Student: The target is an Hsp20/alpha crystallin family protein from Exilibacterium tricleocarpae, possibly just one domain of it. The site spans several strands and an adjoining loop, and the binder is a nanobody.

Target sequence: MMAMTTSLSALMKSLLRLDAESHRGVAWQPLADIYRGENEWLLKVELAGVRAEDLQLRPQGRRLLLRGLRRDQLAPCIHISQSMEIAYNRFERVFDFAFDVEAARIETEYRDGMLYIHLRVGDIR

Starting nanobody: QVQLVETGGGLVQPGGSLRLSCAASGFTFSDYDMGWARQVPGKGLEWVSYIQILGLKPYQDSVKGRFTISRDNAKSTVYLQMNSLKPEDTAVYYCATRKDRWNPGREPDSWGQGTQVTVSS

How should I read the outcomes?

Tutor: Structures and outcomes alike come from computation, with no assay behind them. Numbering is sequential along each chain, rather than following an antibody scheme. Edits are always in the binder, and each design is built on the running best and compared with it.

Student: What happens with tryptophan in place of Arg101 and aspartate in place of Asn103, both in CDR3?

Tutor: Predicted affinity increases, and this becomes the running best. Arg101 lay against the target's Arg67, while tryptophan covers Gln56 and Gly68 as well. Asn103 had no steady partner, but aspartate forms a salt bridge with the target's Arg90. Shedding positive charge and adding negative charge plausibly suits these arginines, though neither edit can take the credit alone.

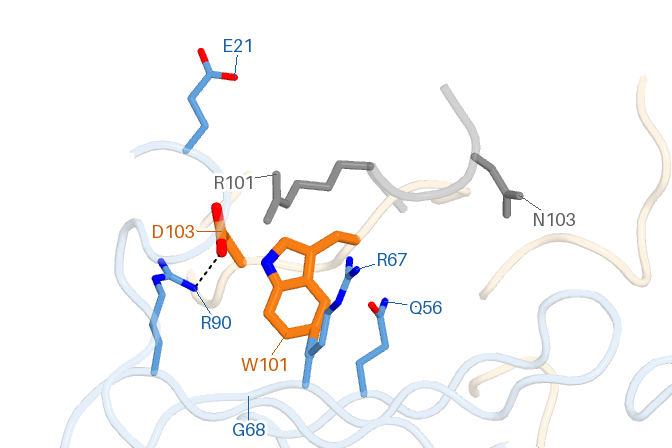
Trp101 and Asp103 with the target's Gln56, Arg67, Gly68 and Arg90, with old side chains gray, new ones orange and target residues blue. Only one of the repeated predictions is pictured each time, with dashes for its possible hydrogen bonds; the text follows the consensus of the predictions, so the two can differ.

Student: And proline in place of Ile53 with phenylalanine in place of Pro58, in CDR2?

Tutor: Computed binding goes down, so neither is kept. Position 53 trades the target's Pro59 for Arg58, and position 58 keeps the target's Glu53 but loses Ala52. The binder shifts, breaking its Asp61 salt bridge to the target's Arg51. The large ring may fit poorly, or proline may constrain the loop.

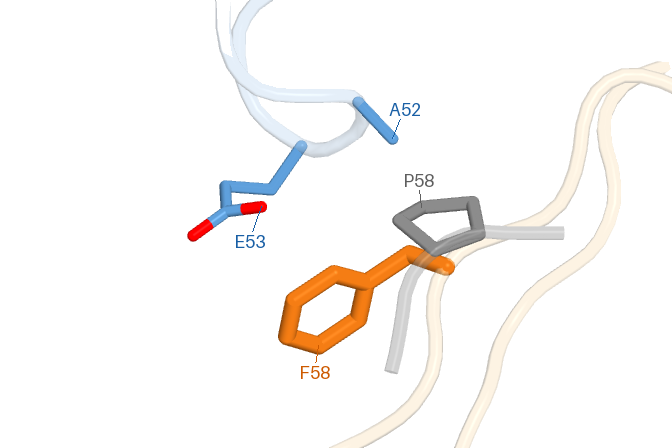
Phenylalanine in place of Pro58, with the target's Ala52 and Glu53.

Student: What about aspartate in place of Leu56 and glutamate in place of Tyr59?

Tutor: The design is far less likely to bind, by the model, and has no reliable pose. Leu56 nestled against the target's Leu55, Thr108 and Leu115, whereas Tyr59 had no lasting contact. Putting a charge into that largely hydrophobic patch is the likelier problem, although the glutamate could contribute.

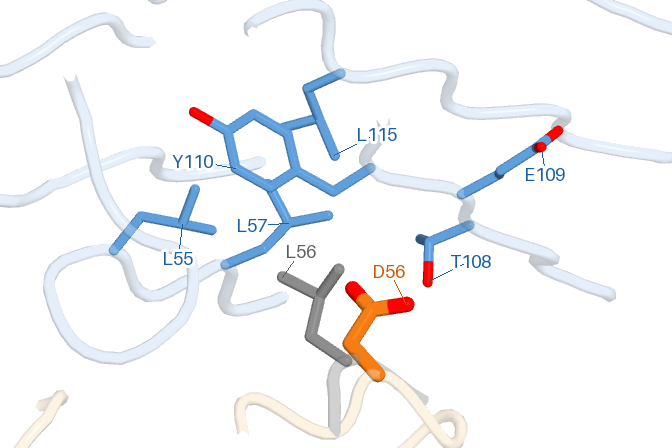
Aspartate in place of Leu56, laid onto the earlier pose, with the target's Leu55, Leu57, Thr108 and Leu115.

Student: How does glutamate in place of Asp33, in CDR1, fare with tryptophan in place of Arg98, in CDR3?

Tutor: Predicted affinity decreases. Asp33 formed a salt bridge with the target's Arg58, but the longer glutamate hydrogen-bonds to Gln56 instead. Arg98 only grazed the target, and tryptophan finds no steady partner. Reach may matter as well as charge at position 33.

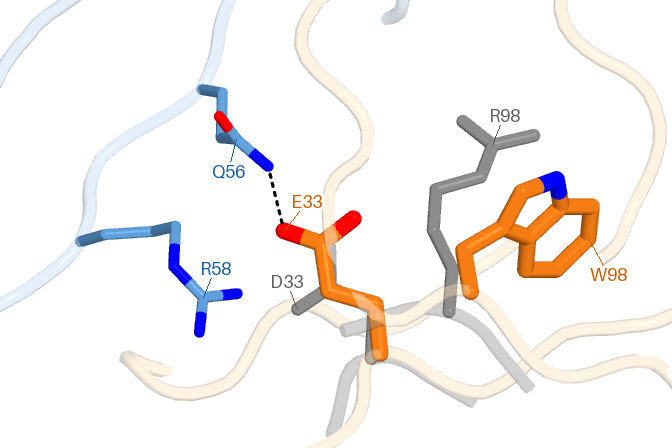
Glu33 and Trp98 with the target's Gln56 and Arg58.

Student: Suppose the only edit is alanine in place of Pro58?

Tutor: Computed binding goes up, and the alanine is carried forward. It touches the target's Ala52 and Glu53 just as proline did, but the pose adjusts. The binder's Leu56 gains contact with the target's Leu57 and a backbone hydrogen bond to Thr108, and the binder's Asp100 bonds to the target's Gln56, while some packing on arginines is lost. A small, less rigid residue may let CDR2 settle better.

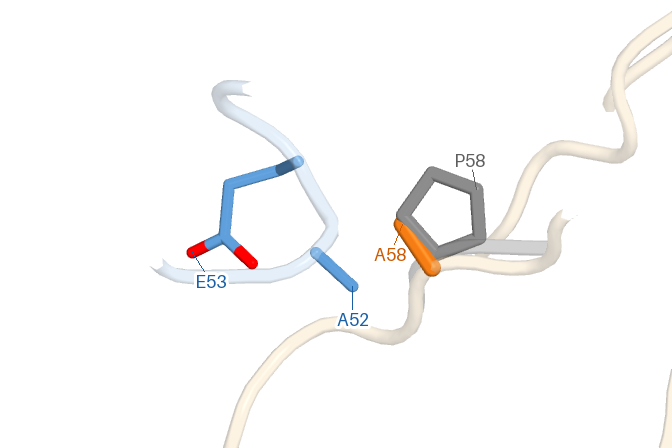
Alanine in place of Pro58, with the target's Ala52 and Glu53.

Student: What does serine in place of Arg106 do in CDR3?

Tutor: Predicted affinity is essentially unchanged, and the running best stays. Neither side chain touches the target consistently. The pose moves and adds some packing elsewhere, with no clear benefit.

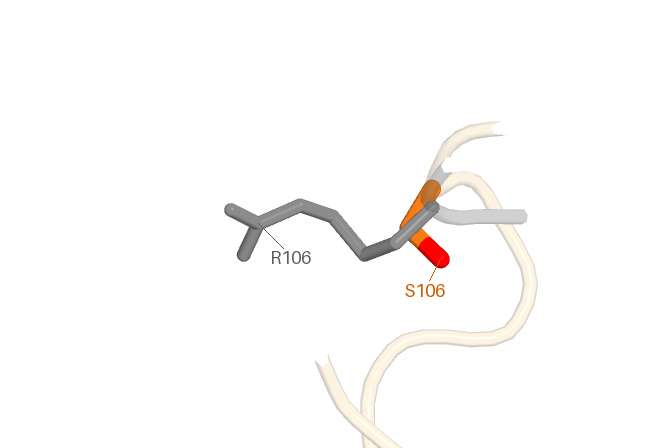
Serine in place of Arg106, with the old binder laid onto the new pose and no target residue close enough to draw.

Student: And tryptophan in place of Asp100 with asparagine in place of Trp102?

Tutor: Computed binding goes down sharply. Asp100 had a hydrogen bond to the target's Gln56 and a salt bridge to Arg67, while tryptophan merely rests on Gln56 and Arg58. Trp102 covered the target's Gln56, Arg67 and Gly68, and asparagine holds none of them steadily. Losing a charge pair and a broad aromatic surface together probably explains the drop.

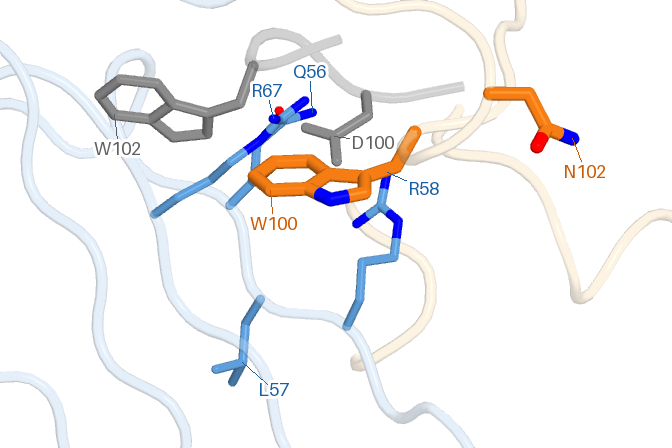
Trp100 and Asn102 with the target's Gln56, Arg58 and Arg67, the old binder laid onto the new pose.

Student: What about phenylalanine in place of Tyr59?

Tutor: The design is about as likely to bind, by the model, and is not adopted. Either ring only brushes the target's Glu53, so the tyrosine hydroxyl appears to add little.

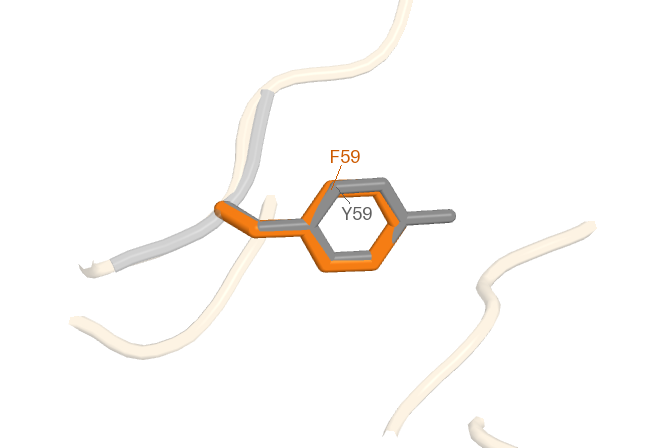
Phenylalanine in place of Tyr59, with the old binder laid onto the new pose and no target residue within drawing range.

Student: How about isoleucine in place of Leu54 and serine in place of Asp100?

Tutor: Predicted affinity decreases steeply. Isoleucine keeps leucine's packing against the target's Leu57, Pro59 and Ile106, but the backbone hydrogen bond to Thr108 disappears. Serine gives up aspartate's bonds to the target's Gln56 and Arg67. Branching next to the backbone may disturb CDR2 just as CDR3 loses an anchor, but the effects cannot be separated.

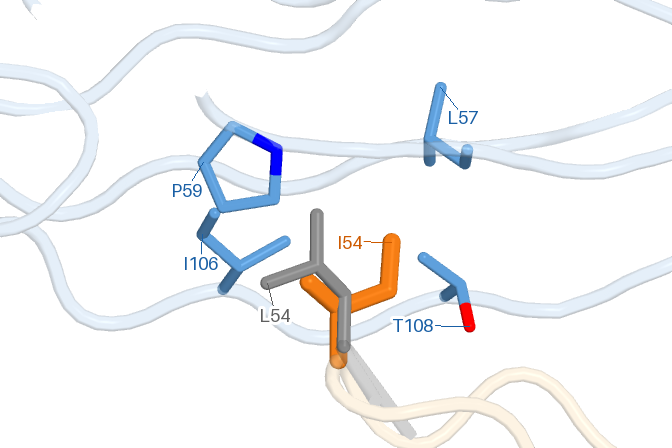
Isoleucine in place of Leu54, with the target's Leu57, Pro59, Ile106 and Thr108, the old binder laid onto the new pose.

Student: And serine in place of Asp100 with aspartate in place of Trp101?

Tutor: This design is less likely to bind, by the model. Serine hydrogen-bonds to the target's Arg58, but the Arg67 salt bridge is gone. Trp101 lay across the target's Asp54, Leu55 and Gln56, whereas aspartate hardly reaches Arg58. Moving the negative charge one position along does not seem to replace what is lost.

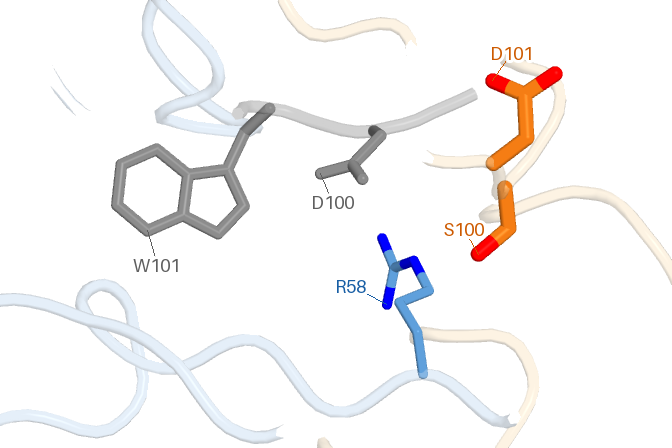
Ser100 and Asp101 with the target's Arg58, the old binder laid onto the new pose.

Student: What if serine in place of Asp100 comes with asparagine in place of Trp102?

Tutor: Computed binding goes down. Serine keeps the hydrogen bond to the target's Gln56 without the salt bridge, and asparagine swaps tryptophan's broad packing for a hydrogen bond to Arg67. The fall is milder than when Trp100 accompanied the same asparagine, suggesting that a small polar residue suits position 100 better than a bulky one.

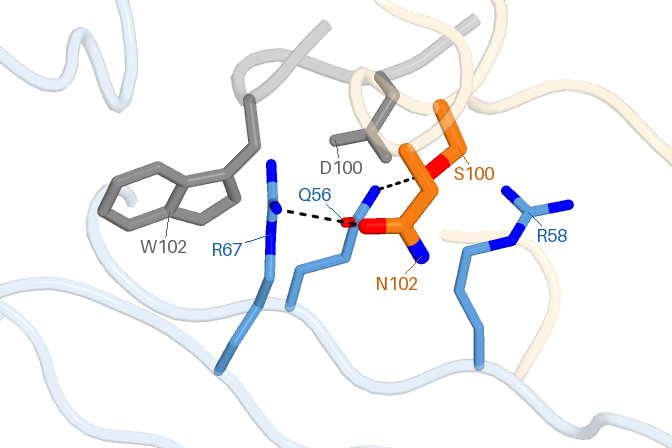
Ser100 and Asn102 with the target's Gln56, Arg58 and Arg67, the old binder laid onto the new pose.

Student: What comes of tryptophan in place of Lys57, in CDR2?

Tutor: Predicted affinity decreases. Both side chains only skim the target's Ala52, but the pose shifts and the binder's neighbouring Leu56 loses its backbone hydrogen bond to the target's Thr108. The added bulk may unsettle the loop without earning any contact.

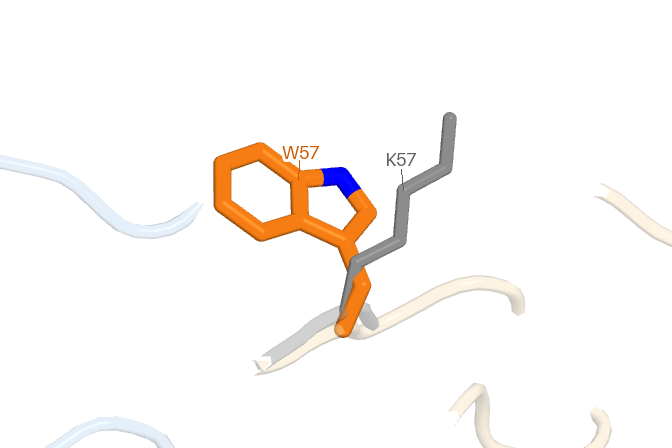
Tryptophan in place of Lys57, with the old binder laid onto the new pose and no target residue near enough to show.

Student: And histidine in place of Gly55 with histidine in place of Trp102?

Tutor: By the model, the design is less likely to bind. Position 55 stays in marginal contact with the target's Thr108. At position 102, the smaller ring keeps the target's Gln56 but loses Arg67 and Gly68. That reduced coverage is a plausible cause, though CDR2 may also miss glycine's flexibility.

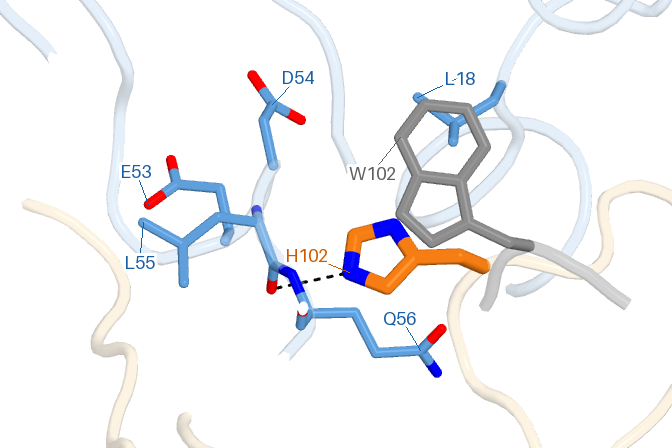
Histidine in place of Trp102, with the target's Asp54, Leu55 and Gln56, the old binder laid onto the new pose.

Student: What about proline in place of Ile53 with leucine in place of Pro104, in CDR3?

Tutor: Computed binding goes down. Ile53 touched the target's Arg58 and Pro59, and proline retains only Arg58. Leucine reaches the target's Arg90, where Pro104 had no steady contact. Both designs with Pro53 lose the target's Pro59 and fare worse, which casts suspicion on that edit without isolating it.

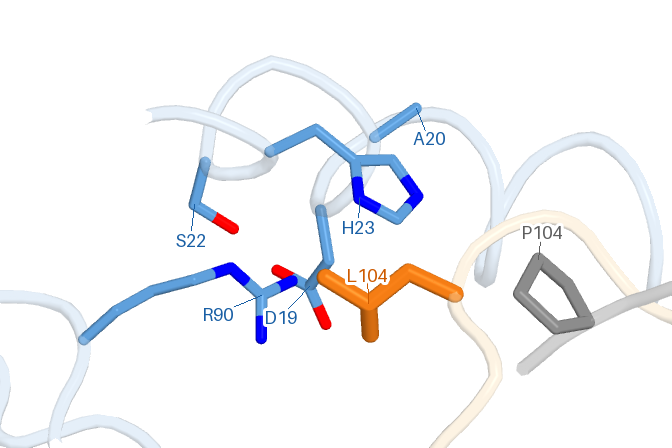
Leucine in place of Pro104, with the target's Ser22, His23 and Arg90, the old binder laid onto the new pose.

Student: What does serine in place of Leu54 do by itself?

Tutor: Predicted affinity decreases. Serine touches the target's Leu57 and hydrogen-bonds to its backbone, but gives up Pro59, Ile106 and the bond to Thr108. The binder's Leu56 also loses much of its packing. Leu54 seems to support its neighbour, and since isoleucine also lacked the Thr108 bond, shape may count along with hydrophobicity.

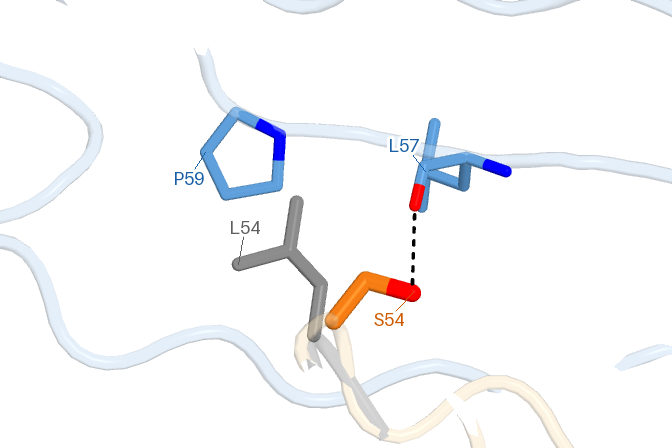
Serine in place of Leu54, with the target's Leu57 and Pro59, the old binder laid onto the new pose.

Student: And threonine in place of Tyr50, in CDR2, with serine in place of Arg106?

Tutor: The design is more likely to bind, by the model, and becomes the running best. Tyr50 leaned on the target's Glu53 and hydrogen-bonded to its backbone, yet neither new residue has a steady contact. Serine alone made little difference, which points to threonine or the combination. The pose shifts, but the contacts do not explain the gain.

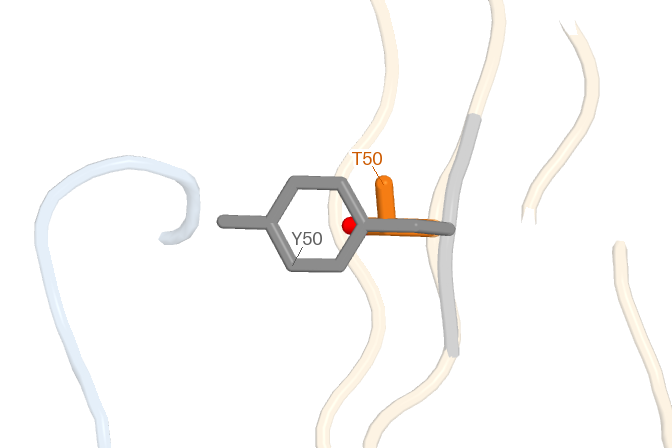
Threonine in place of Tyr50, with the old binder laid onto the new pose and no target residue close enough to draw.

Student: Which design is best overall?

Tutor: That last one, carrying Thr50, Ala58, Trp101, Asp103 and Ser106. It is far more likely to bind than the start, by the model, although confidence in its interface is only moderate.

Final sequence: QVQLVETGGGLVQPGGSLRLSCAASGFTFSDYDMGWARQVPGKGLEWVSTIQILGLKAYQDSVKGRFTISRDNAKSTVYLQMNSLKPEDTAVYYCATRKDWWDPGSEPDSWGQGTQVTVSS

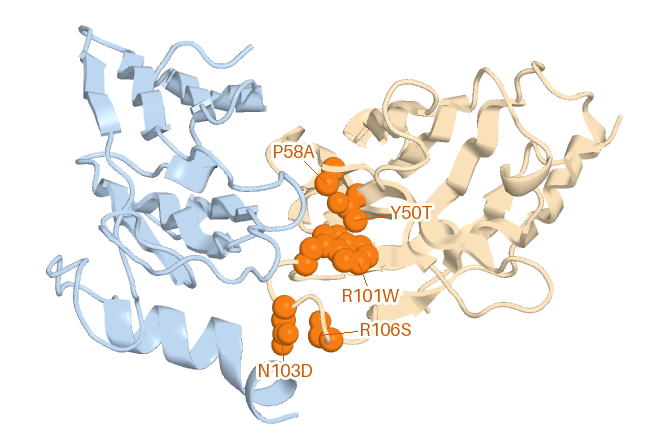
The whole final complex, with the target pale blue, the binder pale orange and side chains that differ from the start as orange spheres.

Student: So what does this target want from a binder?

Tutor: The predictions favor leucines at binder positions 54 and 56, against the target's patch of Leu55, Leu57, Pro59, Ile106 and Leu115, with backbone bonding to Thr108. Beside them, the binder's Gln52 bonds to the target's backbone and Ile53 covers the target's Arg58 and Pro59.

They also favor acids facing the target's arginines: Asp33 with Arg58, Asp61 with Arg51 and Asp100 with Arg67. The binder's Trp102 supplies a broad ring over the target's Gln56, Arg67, Gly68 and Arg90. Trp101 and Asp103 help as a pair, though neither holds a steady contact in the final pose. Small residues do well at binder position 58 and, alongside Ser106, at 50.

The predictions argue against serine at binder position 54 and tryptophan at 57. On the weaker evidence of paired edits, they also discourage charge at 56, proline at 53, a longer acid at 33, losing the acid at 100 and shrinking the ring at 102.